Target, a cupredoxin domain-containing protein from Sphingomonadaceae: MKHIAYLAVAVALIAPSAAQNPARVEIVLANFKFTPSAISLKAGQPVTLHFVNQGSGGHDFTAPEFFKAATMDTATRAKLGKKGRIDLSAGDSADVTLTPKVGNYKVKCGHFLHAGFGMTGTIIVS

Starting minibinder: QEYTREEVLKMVDKFAEKYGKDAEKWVKIFKKELSENDGLFSAEAIYEAMQGLFMKVKEAEAQ

Computed backbone of the complex, before any changes:
């Protein structure tokens, strides 16, 4: 009986990570930049994007092709609307949970002149 | 409060006069985007844009 008891207990106690929350990726908005400005995600794997505006003014994360291609629940889709952007007042944060689709996507801040001053980025989903 | 394109151009021109060569690239970018916008500009948007212009000039001065 010794072989059955040890194997069953060891297998039952070593659960795979199937019950984990989606990976979190932090994106800081400040100083007319996204940090990181290049974001790598895995296609078909759920991810939570955690946006934090550490700047003194308003910013947004505008990526309409990325958000349109992604899968997300109905409530999350409704908050994004058709603009495909996350708006953040100074000091605000937001979470967006989605499953990204394979592709290369451009990101910019839509505030006047912010992209012209270099507030741009890329999302690579592979 | 809102500003016209002409009012914002005056602000940018005063900035360019003060900072000279270090501002030249960023003032050109600023003016180009102003010319592509026909509407009114909110004070908040202009304040943020002028802060960005100042930051870019200070980066250039430090080079």
């Amino acid at each position: 009986m010794k072989h059955i008891a040890y194997l069953a207990v060891a297998v039952a106690l070593i659960a795979p990570s199937a019950a984990q929350n989606p990976a979190r990726v932090e994106i800081v908005l400040a100083n007319f930049k996204f940090t990181p400005s290049a974001i790598s995600l895995k296609a078909g794997q759920p991810v939570t994007l955690h946006f934090v505006n550490q700047g003194s003014g308003g910013h947004d994360f505008t990526a309409p092709e990325f958000f349109k291609a992604a899968t997300m629940d109905t409530a999350t889709r409704a908050k994004l609307g058709k603009k495909g952007r996350i708006d953040l007042s100074a000091g605000d944060s937001a979470d967006v949970t989605l499953t990204p689709k394979v592709g290369n996507y451009k990101v910019k801040c839509g505030h006047f002149l912010h992209a012209g001053f270099g507030m741009t980025g890329t999302i690579i989903v592979s | 409060q809102e500003y016209t394109r002409e009012e914002v151009l005056k602000m940018v021109d005063k900035f360019a006069e003060k900072y000279g060569k270090d501002a030249e690239k960023w003032v050109k970018i600023f003016k180009k985007e102003l010319s592509e916008n026909d509407g009114l500009f909110s004070a908040e948007a202009i304040y943020e844009a002028m802060q960005g212009l100042f930051m870019k000039v200070k980066e250039a001065e430090a080079q």

All structures and changes in binding described here came from prediction, not measurement.

## Round 1: F30V+I46V

The predicted affinity of F30V+I46V sank below that of the reference, the best design so far and here the starting one. Binder Phe30 had rested against target Phe112 and Leu113, whereas valine reached Leu113 and Phe117. Binder positions 46 and 49 also lost Phe112. The smaller side chains probably left that ring poorly enclosed.

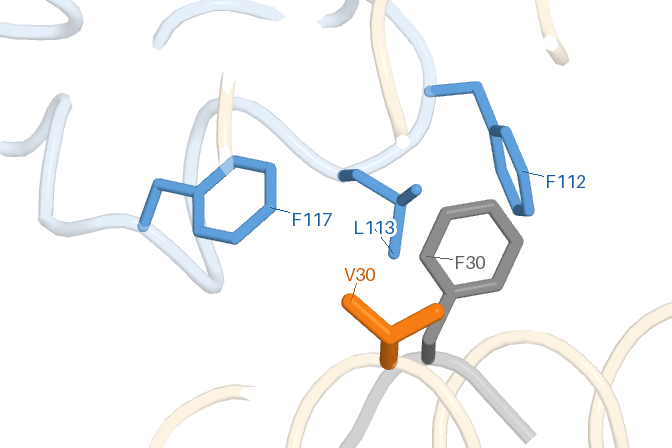
F30V near target Phe112, Leu113 and Phe117, with the old side chain gray, the new one orange and target residues blue. These views use one predicted model apiece and draw its polar contacts as dashes; some don't hold up in repeat predictions, and the text doesn't count them.

## Round 2: I29V+Y47R

I29V+Y47R was expected to bind more strongly and became the reference. Binder Val29 kept isoleucine's contact with target Gly116 and added Phe117, while neither tyrosine nor arginine at 47 held a steady contact. Better nonpolar packing may have helped, but the mutations were not tested separately.

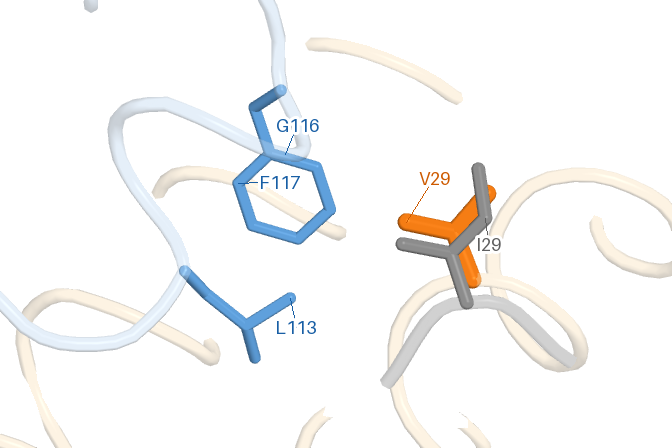
I29V near target Leu113, Gly116 and Phe117.

## Round 3: A49Y

Modelled binding by A49Y trailed far behind the reference. Binder Ala49 had lain against target Phe112; with tyrosine, the complex could not be placed reliably. A space suited to a methyl group probably could not hold a ring.

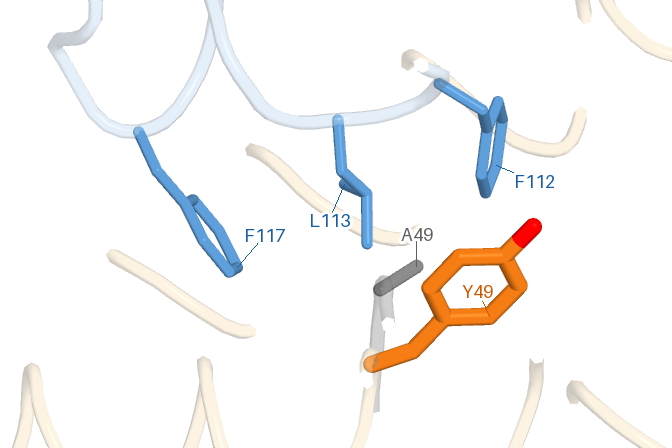
A49Y near target Phe112, Leu113 and Phe117.

## Round 4: R5K+M55Q

R5K+M55Q was predicted to disfavour the interaction. Binder position 5 had no lasting target contact in either form. Binder Met55 had covered target Asn31 and Phe32, but glutamine kept only Phe32, suggesting that a flexible nonpolar chain suited this patch better than an amide.

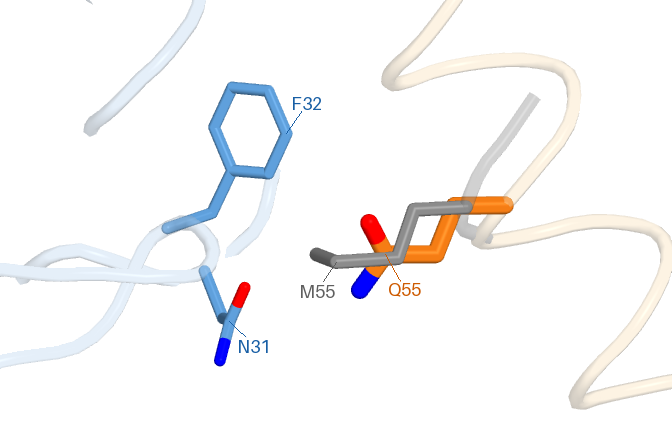
M55Q near target Asn31 and Phe32.

## Round 5: E33M+A45T

With E33M+A45T, computed affinity fell far below the reference. Binder Met33 added target Phe112 to glutamate's contact with Leu113, and Thr45 pressed on Phe112 where alanine had only grazed it. Binder Phe30 and Ile46, however, lost that ring. The new side chains may have displaced better partners.

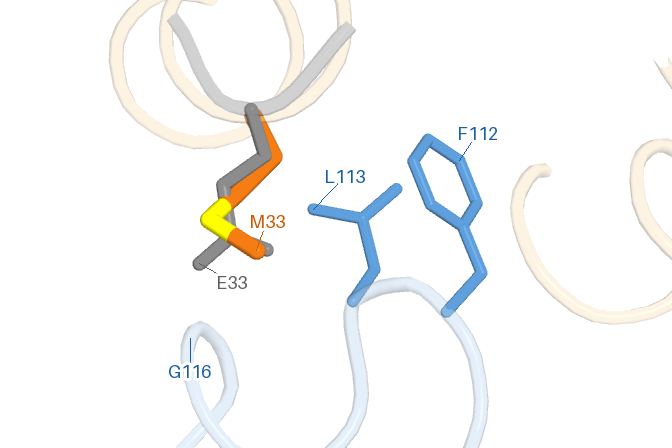
E33M near target Phe112, Leu113 and Gly116.

## Round 6: L34F+I46T

L34F+I46T was expected to bind much more weakly than the reference. Binder Leu34 and Ile46 had both flanked target Phe112, and replacing them left no trustworthy arrangement of the complex. Added bulk at 34, added polarity at 46, or both could have spoiled the pocket.

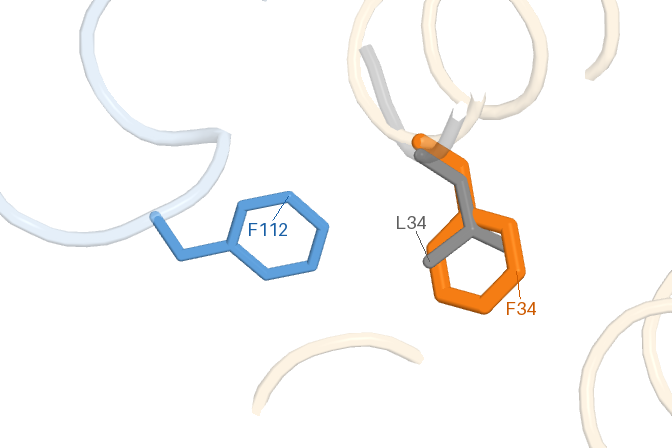
L34F near target Phe112.

## Round 7: L53V

Predicted binding by L53V lagged far behind the reference. Binder Leu53 had only brushed target Phe117, yet the valine variant had no dependable binding position. So light a contact did not explain the loss. Valine, shorter and less suited to helices, may have disturbed the binder's own third helix.

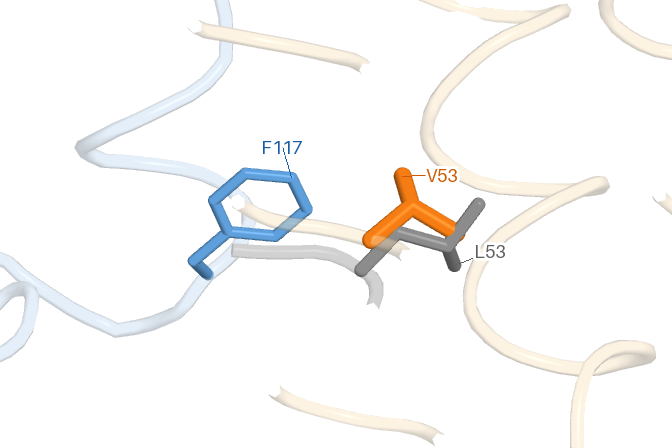
L53V near target Phe117.

## Round 8: L34Y

L34Y strongly disfavoured the modelled interaction. Like leucine, binder Tyr34 touched target Phe112, but binder Ile46 lost that ring while Leu53 settled against target Phe117. The larger side chain probably pushed the pocket out of shape.

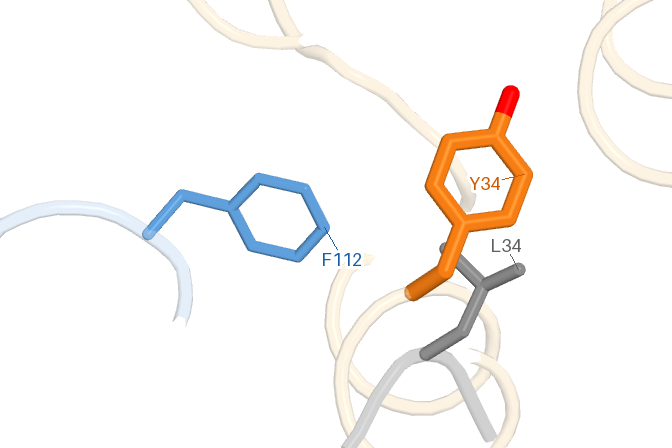
L34Y near target Phe112.

## Round 9: F41Q+I46L

The expected affinity of F41Q+I46L dropped below the reference. In the binder's loop, Gln41 still met target Phe112, though without phenylalanine's aromatic surface. Binder Leu46 lost isoleucine's contact with the same ring, and Leu53 gained target Phe117. Either mutation could have loosened the packing around Phe112.

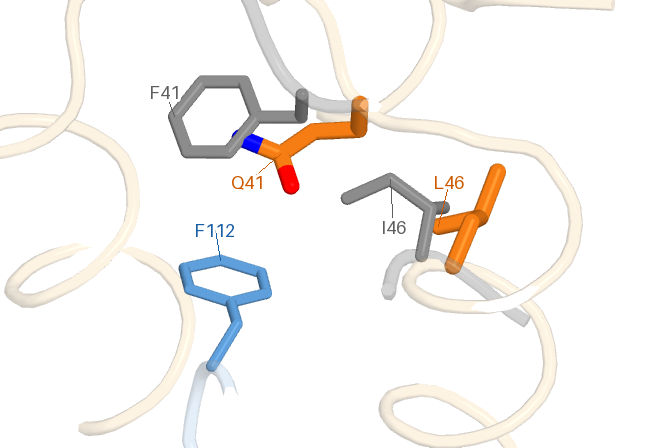
F41Q and I46L near target Phe112.

## Round 10: E36K+Q51E

E36K+Q51E was predicted to bind more tightly and became the reference, retaining I29V+Y47R. Binder position 36 formed no steady target contact before or after, and Glu51 skimmed target Phe32 and Ser56 just as glutamine had. The contacts did not explain the gain; the redistribution of charge may have contributed.

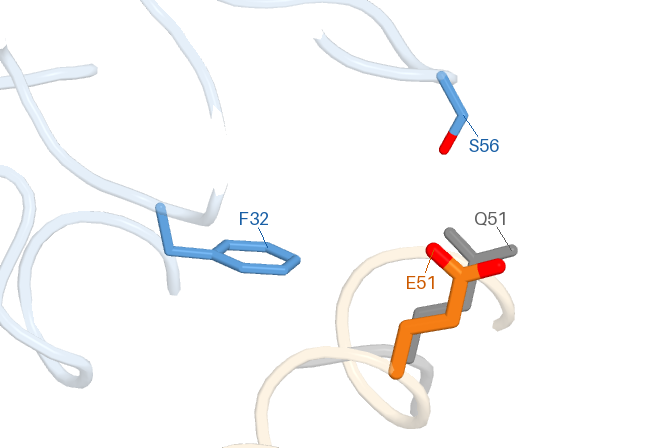
Q51E near target Phe32 and Ser56.

## Round 11: L34F

Computed binding by L34F alone fell well short of the reference. Binder Phe34 kept leucine's contact with target Phe112, but binder Phe30 lost it, and Glu48 lost its hydrogen bond and packing with target His114. As with tyrosine, an aromatic ring seemed too bulky here.

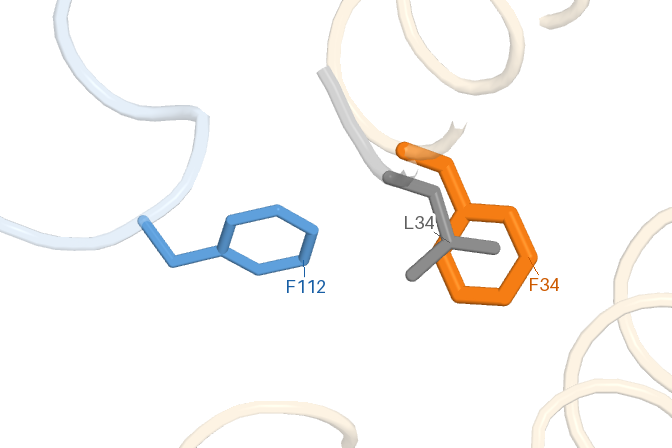
L34F near target Phe112.

## Round 12: G52F

Under G52F, the predicted interaction was heavily disfavoured. Binder Gly52 had lightly touched target Phe32 and Phe117. Phenylalanine packed against both, and binder Val29 and Phe30 gained Phe117. However, binder Glu48 lost its hydrogen bond to the target Gly58 backbone and its packing on His114, while Ala49 lost Phe112. The ring probably wedged the third helix away from the target.

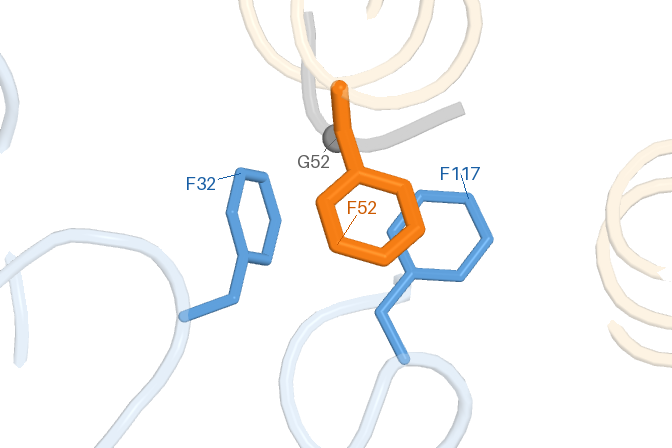
G52F near target Phe32 and Phe117.

## Round 13: E48Q

The modelled affinity of E48Q rose above the reference, and the mutation was carried forward. Binder Glu48 had hydrogen-bonded to target His111, His114 and the Gly58 backbone. Glutamine gave up the histidine bonds, kept the backbone bond and the packing on His114, and added contact with Gly57. Binder Glu51 also gained a hydrogen bond to target Ser56. A neutral amide may have been less costly to bury than a charged carboxylate.

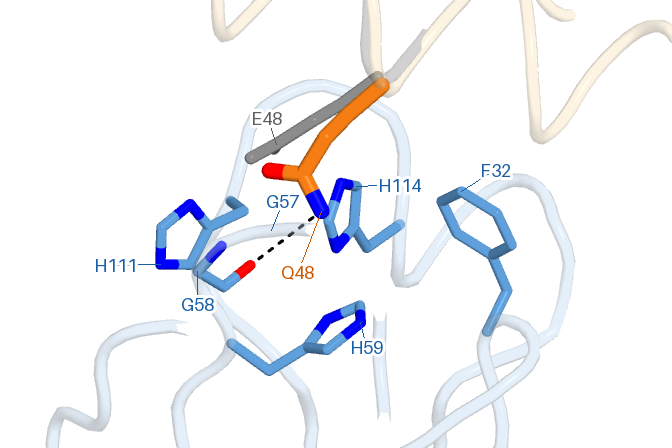
E48Q near target Phe32, Gly57, Gly58, His59, His111 and His114.

## Round 14: F30M

F30M was expected to show weaker binding than the reference. Binder Met30 kept target Leu113 but lost phenylalanine's contact with Phe112, as valine had in round 1. Phenylalanine's broad ring apparently spanned the two residues better than either replacement.

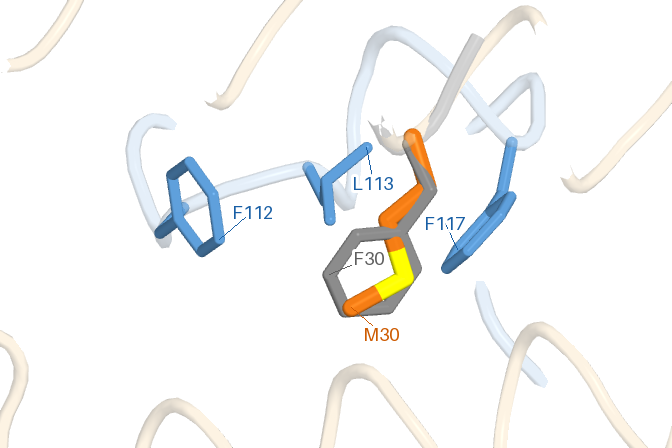
F30M near target Phe112, Leu113 and Phe117.

## Round 15: D38E+L40P

Predicted binding by D38E+L40P resembled that of the reference, which stayed in place. Neither of these binder loop positions engaged the target steadily before or after, which probably explained why even proline was tolerated.

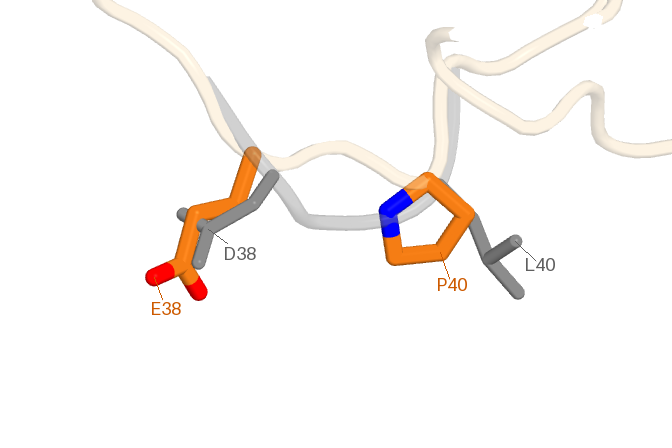
D38E and L40P, with no target residue close enough to be drawn.

## Round 16: K58A+E61A

K58A+E61A left the computed interaction essentially unaffected and was not kept. Binder Lys58 and Glu61, late in the third helix, had no persistent target contacts, and neither did the alanines. Together, these charges appeared dispensable.

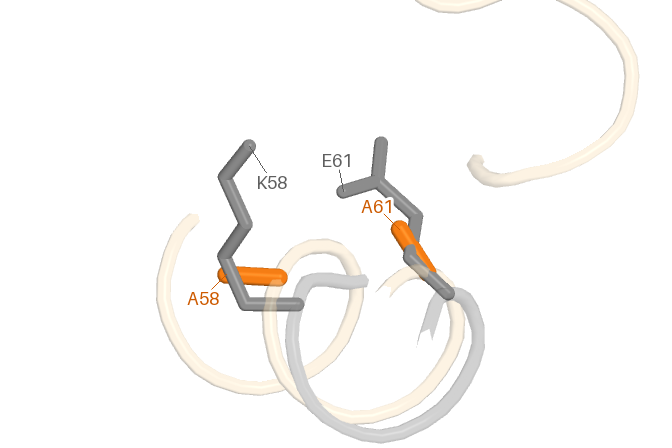
K58A and E61A, with no target residue near enough to show.

## Round 17: E33V+L34F

The predicted affinity of E33V+L34F sank far below the reference. Binder Val33 still touched target Leu113, Phe34 still touched Phe112, and binder Asn37 gained Phe112. These contacts did not account for the drop, but L34F alone had also fared badly, and valine did not rescue it.

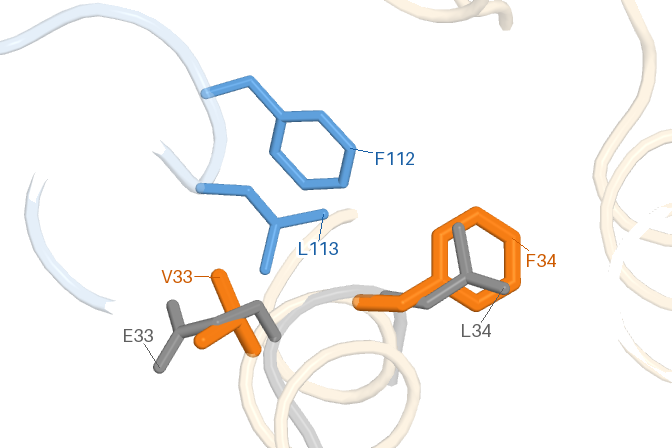
E33V and L34F near target Phe112 and Leu113.

## Round 18: E33W+G52I

E33W+G52I was expected to bind far more weakly than the reference. Binder Glu33 had leaned on target Leu113, and Gly52 had sat close to Phe32 and Phe117; the variant yielded no credible docked structure. Crowding at 52 would fit round 12, although tryptophan could also have interfered.

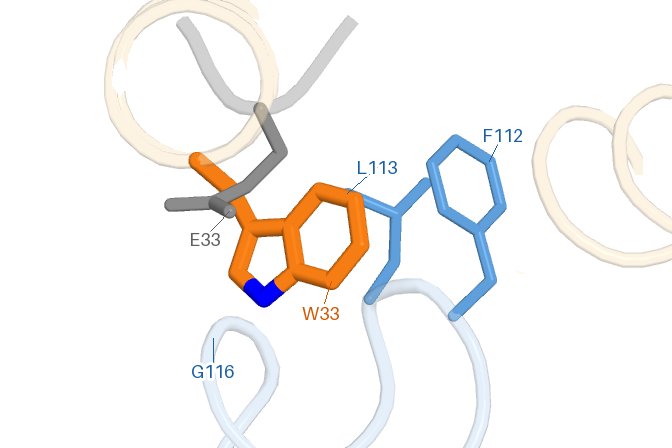
E33W near target Phe112, Leu113 and Gly116.

## The final design

The best design came from round 13 and carried I29V+E36K+Y47R+Q48 in place of Glu48, together with Q51E. It was predicted to bind far better than the start, with a confidently modelled interface.

Final sequence: QEYTREEVLKMVDKFAEKYGKDAEKWVKVFKKELSKNDGLFSAEAIRQAMEGLFMKVKEAEAQ

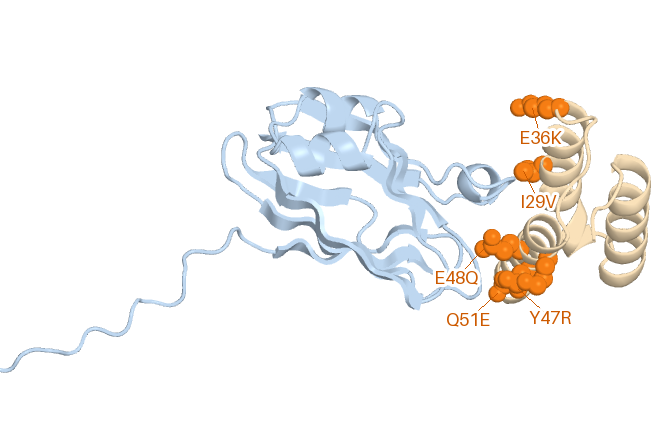
The final complex, with the target pale blue, the binder pale orange and side chains differing from the start as orange spheres.

## What the predictions favoured

The predictions favoured a snug nonpolar pocket around target Phe112, built from binder Phe30, Leu34, Phe41, Ile46 and Ala49. Single mutations supported an aromatic ring at 30, leucine over aromatics at 34, and a small residue at 49. Phe41 and Ile46 were changed only in pairs, so their roles were less certain. Nearby, binder Glu33 lay against target Leu113, Val29 against Gly116, and Trp26 and Lys56 against Phe117, with Lys56 also hydrogen-bonding to its backbone.

Along the third helix, the favoured pattern was a neutral amide at 48 bonding to the target Gly58 backbone, glycine at 52, leucine at 53, and probably methionine at 55 over target Asn31 and Phe32. In the final model, binder Arg47 hydrogen-bonded to the backbone of target Ser56 and Glu51 also bonded to that serine, though neither was tested alone.

The changes to avoid were added bulk at binder positions 34, 49 and 52, valine at 53, and loss of packing around target Phe112. New contacts did not improve predicted binding when they displaced those forming that pocket.